# Reshaping a minibinder for an Asp23/Gls24 family protein

The surface this binder covered was a stretch of β-strands, bordered by loops and short helical segments, where nonpolar side chains lay among charged ones. It belonged to an Asp23/Gls24 family envelope stress response protein from unclassified Actinomycetota. The binder, an 86-residue minibinder, faced it with its first and third helices.

Target sequence, possibly a single domain: MSDPRPDAAPAGGGGVTISDNVVAKVAFKAISGIEGIHALGGTSSRALAGLRGDKATPGISVDLHEGSVDIDITMSIVFGASVPAIAEACRKAVSQQVEATTGLPVRAVNVLVTDVVFPEDQAGSPS

Starting binder: SPPELKKAFKEIIKLIAPYIEKIKKAKSKEEKLKLMEELREEVKISEKKLLELLKSEDNPGWRQFIKQYFSQWEDQYEDRKRKYLQ

Computed backbone of the complex, before any changes:
């Protein structure tokens, strides 16, 4: 069992360090409330998150490089939302919060809109 | 409500999504770059097809949305290149 201190990534579980999961949770929280986003992740990403117990960060993929972080975010949006505005808001919020929390520079934040929901297809069902 | 346009748009999204997975799985930087260039071209072709279906005068909201949706791919090309070719 490793120490729970949040500094470096240890091998194996137990230590509190900068890990993919920590970065993903920070990123997920950072984009909470950005207008126009319908859901994070696609059908397979949300299904996997529900099965693995890391369901808090569907659609967020983190690559830790030596000295930097790359983050992919996949999402669905509401038809008519501004994709450039959503992408920029995500980029700013994620970079700011991840860098503040981890001390690692965020090299890339790639927002990918994989689906678009249309109001007429949402006939009162939660989907 | 243009159901033909909405259906075509959804099919194009399904065409484009596999490229991201293919790029991630590619074994070499050269292969990744080739797939990225193919994706870039598919995006340009797909946007043109959708805008032609609109005939532009009937749905300004759809036209703006299509342009914004597809611009994300071009606007992020350099960042994606940096991410995958390091």
């Amino acid at each position: 069992m490793s120490d729970p201190r949040p500094d470096a990534a240890p091998a194996g579980g137990g230590g509190v360090t900068i890990s993919d999961n920590v970065v993903a949770k920070v990123a997920f929280k950072a984009i909470s409330g950005i207008e126009g986003i319908h859901a994070l992740g696609g059908t397979s990403s949300r299904a996997l998150a529900g099965l693995r117990g890391d369901k808090a960060t569907p659609g967020i993929s983190v690559d830790l490089h030596e000295g930097s972080v790359d983050i992919d975010i996949t999402m669905s949006i509401v038809f008519g939302a501004s994709v450039p505005a959503i992408a920029e808001a995500c980029r700013k919020a994620v970079s700011q919060q991840v860098e503040a929390t981890t001390g690692l520079p965020v090299r890339a934040v790639n927002v990918l809109v994989t689906d678009v929901v249309f109001p007429e297809d949402q006939a009162g069902s939660p989907s | 409500s243009p159901p033909e346009l909405k259906k075509a748009f959804k099919e194009i999204i399904k065409l484009i999504a596999p490229y991201i997975e293919k790029i991630k799985k590619a074994k070499s930087k050269e292969e990744k770059l080739k797939l990225m260039e193919e994706l870039r071209e598919e995006v340009k072709i797909s946007e043109k097809k959708l805008l032609e279906l609109l005939k532009s005068e009937d749905n300004p909201g759809w036209r703006q949305f299509i342009k914004q949706y597809f611009s994300q791919w071009e606007d992020q090309y350099e960042d994606r290149k940096r991410k995958y070719l390091q």

Every structure and binding effect here was a computational prediction, and none was measured. Each design was built on, and compared with, the running best.

## Gln72→Phe/Asp79→Asn

With Gln72→Phe/Asp79→Asn, recognition of the target was predicted to deteriorate. The binder's Gln72 had hydrogen-bonded to the backbone of target Val113. Phenylalanine gave that up for nonpolar contacts with target Val83, Ala87 and Val111, while binder position 79 stayed peripheral. Neither mutation could be blamed alone.

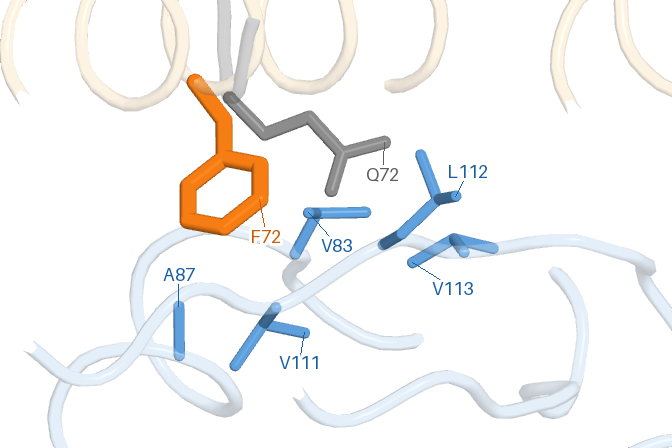
Gln72→Phe near target Val83, Ala87 and Val111, with the old side chain gray, the new one orange and target residues blue. The close-ups each come from a single predicted structure, whose polar contacts are dashed; the text goes by what most predictions agree on, which may be fewer bonds.

## Phe65→Gln/Gln76→Glu

Phe65→Gln/Gln76→Glu was expected to lower affinity sharply, and no reliable pose emerged. The binder's Phe65 had rested against target Ile77, Phe79 and Val116, a greasy patch that would probably suit glutamine poorly. However, Gln76's hydrogen bond to the backbone of target Val111 was also at stake.

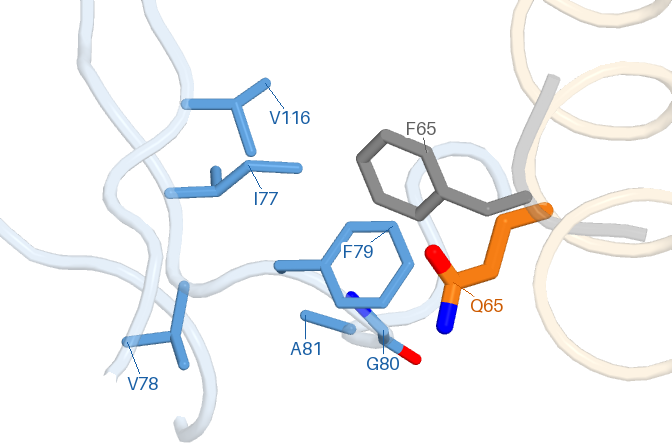
Phe65→Gln, overlaid on the earlier pose, near target Ile77, Phe79 and Val116.

## Lys55→Ala/Trp73→Val

Lys55→Ala/Trp73→Val lost to the running best in predicted binding. Binder position 55 made no lasting contact in either form. Trp73 had leaned on target Leu112, which the much smaller valine no longer held, making this the likelier cause.

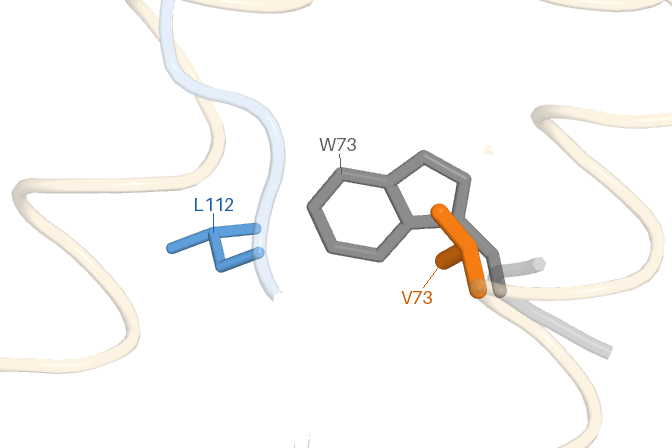
Trp73→Val beside target Leu112.

## Lys6→Trp

When Lys6→Trp was applied, modelled binding fell steeply and the binder could not be placed with confidence. Lys6 had lain along target Phe118 and formed salt bridges with Glu120 and Asp121. A bulky, neutral indole cannot replace that charge pairing.

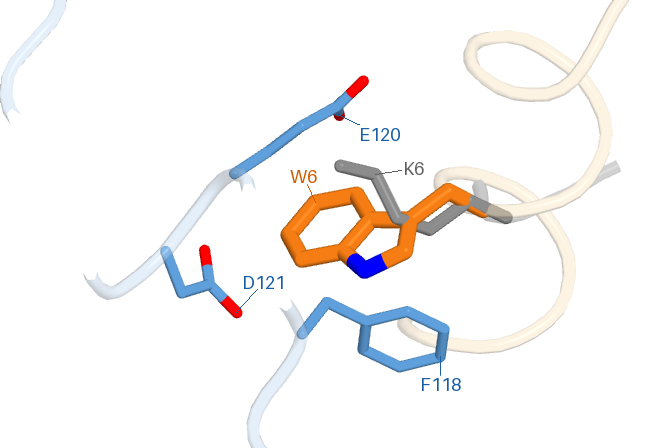
Lys6→Trp near target Phe118, Glu120 and Asp121.

## Lys83→Ile

In this binder, Lys83→Ile greatly boosted predicted binding and became the running best. Lysine had formed a salt bridge with target Asp63 and touched Asp70 and Asp72, whereas isoleucine kept only the Asp70 contact. That hardly explained the gain, although new contacts appeared elsewhere, including binder Phe9 against target Phe118 and a hydrogen bond from binder Lys24 to target Ser61.

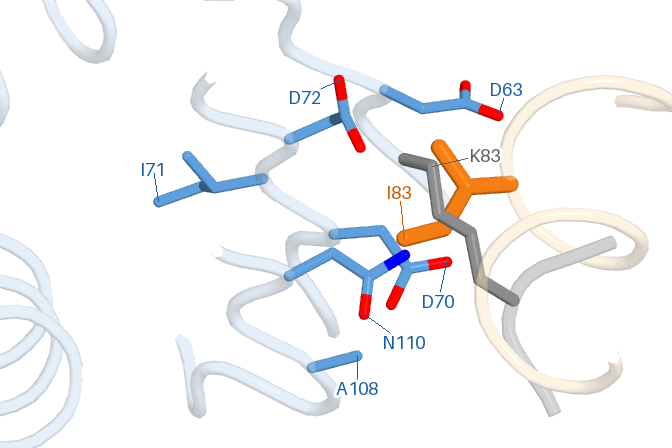
Lys83→Ile near target Asp63, Asp70 and Asp72.

## Ala17→Val/Gln72→Phe

Adding Ala17→Val/Gln72→Phe was predicted to weaken recognition. The binder's Val17 newly reached target Leu48, and Phe72 again traded a backbone hydrogen bond for nonpolar packing. The pose shifted, and binder Phe9 and Lys10 both left target Phe118, which may have outweighed the added contacts.

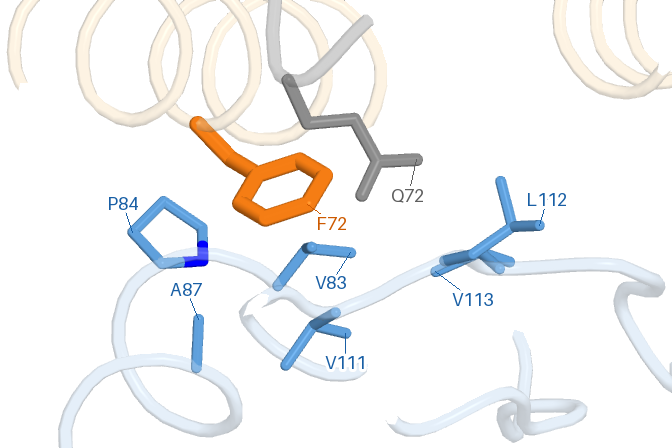
Gln72→Phe near target Val83, Pro84, Ala87 and Val111.

## Arg80→Tyr

Arg80→Tyr was expected to cut affinity heavily. The binder's arginine had lain against target Leu112, while tyrosine only grazed Asn110. The binder moved and lost Lys24's hydrogen bond to target Ser61. A flexible, positive side chain apparently suited this spot better than a rigid ring.

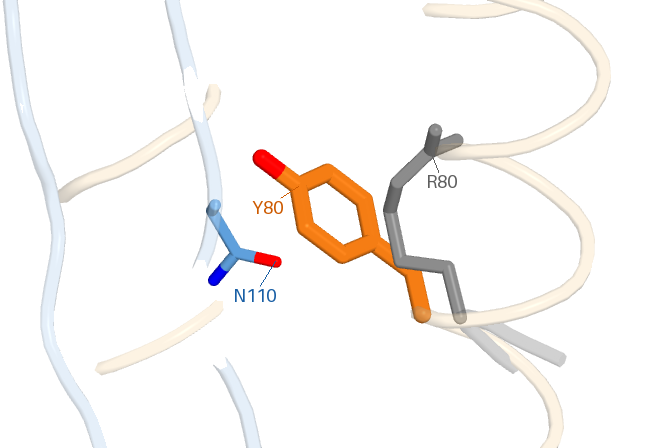
Arg80→Tyr near target Asn110, with the old binder overlaid on the new pose.

## Trp73→Met/Asp79→Tyr

Between Trp73→Met/Asp79→Tyr and the running best, the computed advantage went to the running best. The binder's Tyr79 gained contact with target Ala108 and a hydrogen bond to Arg107's backbone. But Met73 merely brushed target Leu112, where tryptophan had covered both Leu112 and Thr114, and the pose shifted. As with valine, losing the broad ring may have been costly.

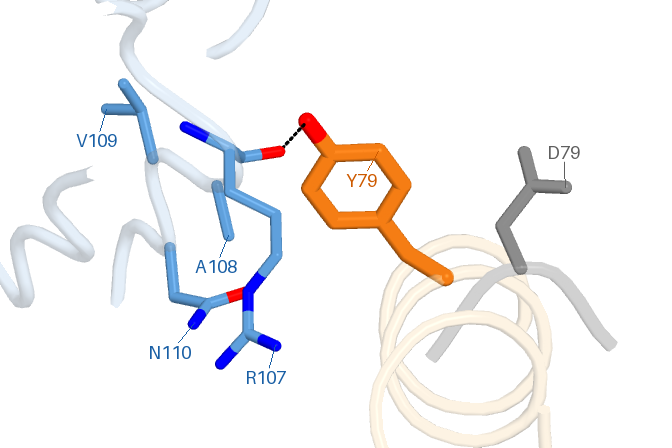
Asp79→Tyr near target Arg107 and Ala108, with the old binder overlaid on the new pose.

## Tyr69→Phe

With Tyr69→Phe, predicted binding stayed about flat. Removing the binder's hydroxyl erased a hydrogen bond to the backbone of target Thr114, but the ring kept its contact with Val113 and added Val83. The hydroxyl seemed dispensable, and the running best stood.

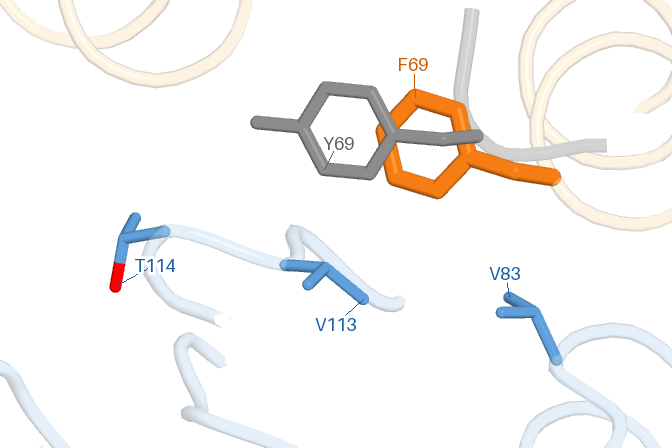
Tyr69→Phe near target Val83, Val113 and Thr114.

## Gln72→Phe/Gln76→Glu

Gln72→Phe/Gln76→Glu strengthened modelled binding, and both mutations were carried forward. In a shifted pose, the binder's Phe72 nestled among target Val83, Pro84, Ala87, Val111 and Val113. Glu76 hydrogen-bonded to target Asn110, replacing glutamine's bond to the Val111 backbone.

Each mutation had appeared in losing designs with other partners, so the credit belonged to the pair. Unlike earlier, Phe72 retained its contact with target Val113, perhaps helped by Glu76.

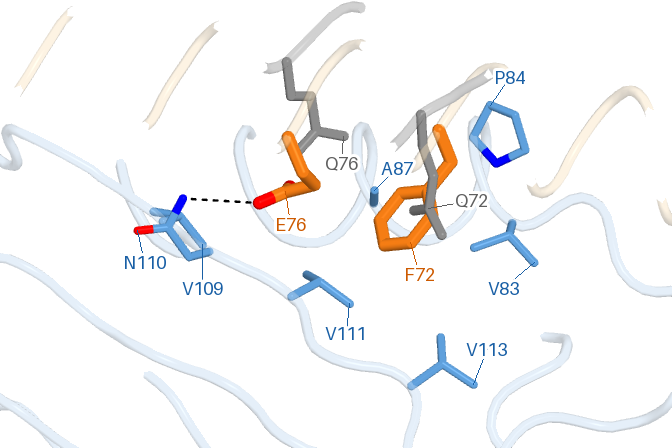
Gln72→Phe/Gln76→Glu near target Val83, Ala87, Asn110 and Val113, with the old binder overlaid on the new pose.

## Ala17→Asn/Glu76→Lys

After Ala17→Asn/Glu76→Lys, predicted recognition deteriorated badly. Binder position 17 remained marginal, but Lys76 lost glutamate's hold on target Asn110. Lysine cannot accept a hydrogen bond as a carboxylate does, a plausible contributor to the decline.

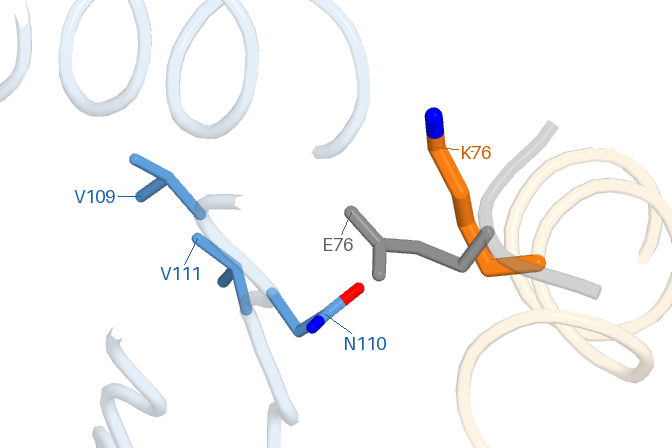
Glu76→Lys near target Asn110 and Val111.

## Lys10→Glu/Glu76→Asp

Lys10→Glu/Glu76→Asp was expected to lower affinity substantially. The binder's Lys10 had formed a salt bridge with target Asp115, and glutamate put like charges together instead. Asp76 kept its charge but, one carbon shorter, lost the hydrogen bond to target Asn110. Either could have hurt.

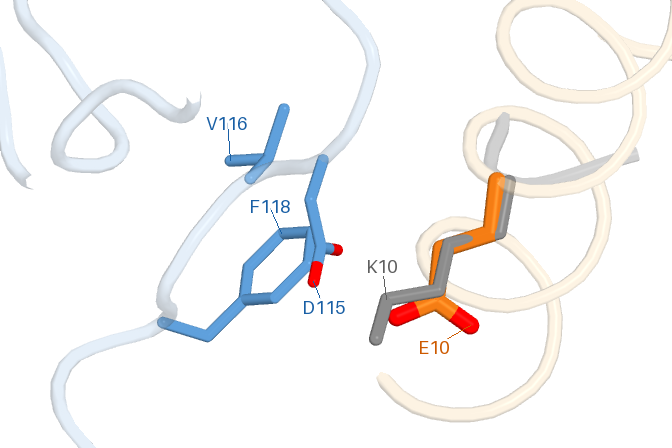
Lys10→Glu near target Asp115 and Phe118.

## Ile13→Val/Glu76→Thr

Ile13→Val/Glu76→Thr fell far behind the running best in computed binding. The binder's Val13 still met target Thr114, as isoleucine had, but Thr76 made no persistent contact. Together with the lysine and aspartate designs, this suggested that position 76 needed both reach and a hydrogen-bond acceptor, though none changed it alone.

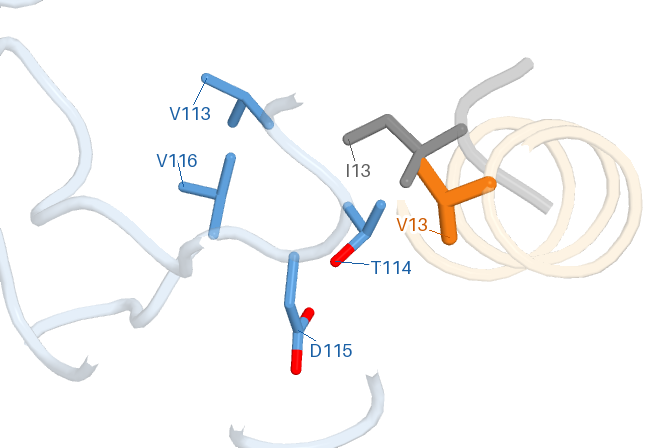
Ile13→Val near target Thr114 and Asp115.

## Gln68→Gly

When Gln68→Gly was applied, predicted binding held roughly level, so it was not kept. The binder's glutamine had touched target Ser82 and Pro84, while glycine only skimmed Pro84. Those contacts apparently contributed little.

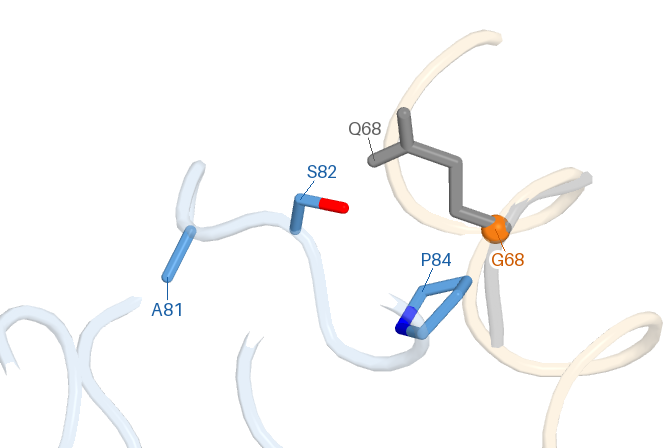
Gln68→Gly near target Ser82 and Pro84.

## Glu21→Ala/Gln68→Gly

Glu21→Ala/Gln68→Gly did not appreciably alter modelled binding, and the running best remained. Glycine again shed most of position 68's contact. Binder position 21 went from grazing target Leu48 to grazing Ala47 and Leu51, so its charge seemed unimportant.

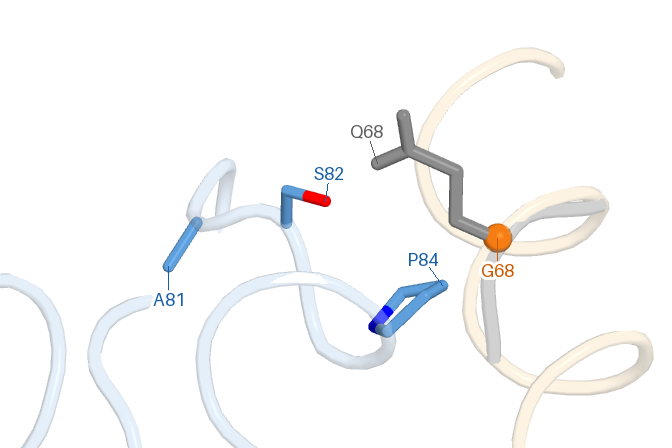
Gln68→Gly beside target Ala81, Ser82 and Pro84.

## Asp79→Ile

With Asp79→Ile, recognition was predicted to continue much as before, and the mutation was set aside. The binder's aspartate had no stable partner, and isoleucine only brushed target Arg91 and Asn110. Binder Glu76 lost its hydrogen bond to Asn110 here, as it had with Gln68→Gly alone, so that bond by itself could not explain glutamate's apparent value.

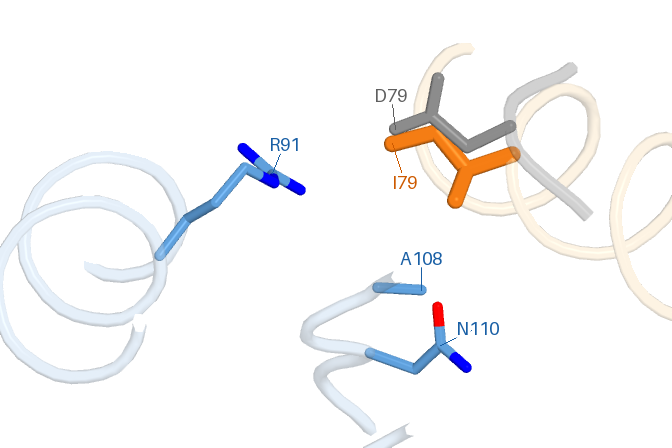
Asp79→Ile near target Arg91 and Asn110.

## Trp62→Val

Trp62→Val was expected to reduce affinity severely. The binder's tryptophan had spanned target Phe79 and Phe118, but valine reached only Phe79. Bridging the two rings probably required a large side chain.

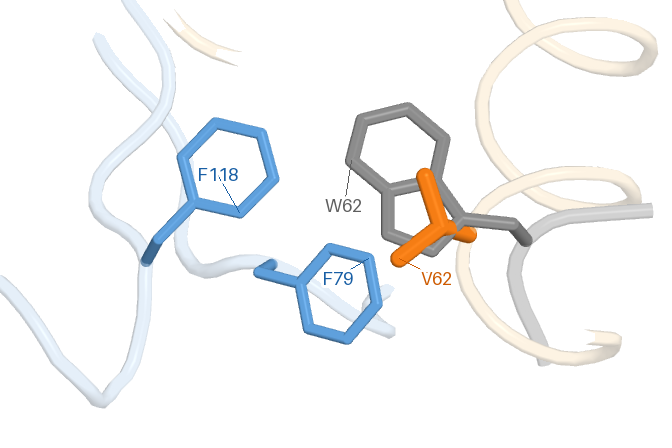
Trp62→Val near target Phe79 and Phe118.

## What this target wanted

The best design carried Gln72→Phe/Gln76→Glu/Lys83→Ile. It was predicted to bind far better than the start, with a confidently modelled interface.

Final binder: SPPELKKAFKEIIKLIAPYIEKIKKAKSKEEKLKLMEELREEVKISEKKLLELLKSEDNPGWRQFIKQYFSFWEDEYEDRKRIYLQ

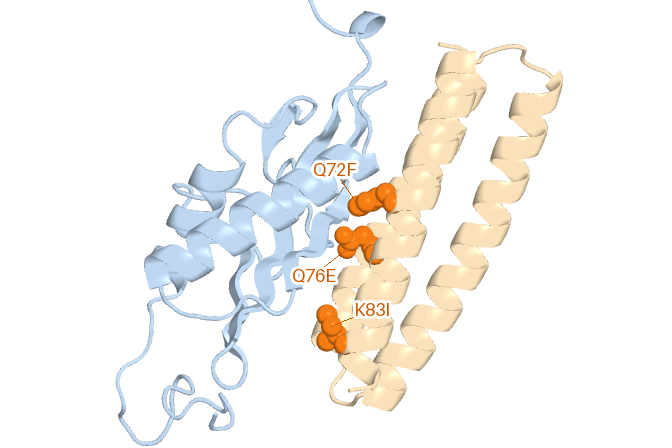
The final complex, with the target pale blue, the binder pale orange and the changed side chains as orange spheres.

The predictions favored large aromatics over the target's nonpolar patches: binder Trp62 across Phe79 and Phe118, Phe65 against Ile77, Phe79 and Val116, and probably Trp73 near Leu112. Binder Phe72, between the target's Val83–Ala87 helix and its Val111–Val113 strand, was favored only alongside Glu76, which faced target Asn110.

They also favored positive charge opposite the target's acids, with binder Lys6 at Glu120 and Asp121, Lys10 at Asp115 and Arg80 at Asp72. Position 83 was the exception, preferring isoleucine, which finally sat against target Ala108. Binder positions 21, 68 and 79 tolerated the substitutions that could be judged separately, as did Tyr69 in losing its hydroxyl.

The clearest things to avoid, on these predictions, were shrinking Trp62 and swapping Lys6 or Arg80 for an aromatic. Paired mutations also argued against a polar residue at 65, a smaller one at 73, an acid at 10, and a short or positive side chain at 76.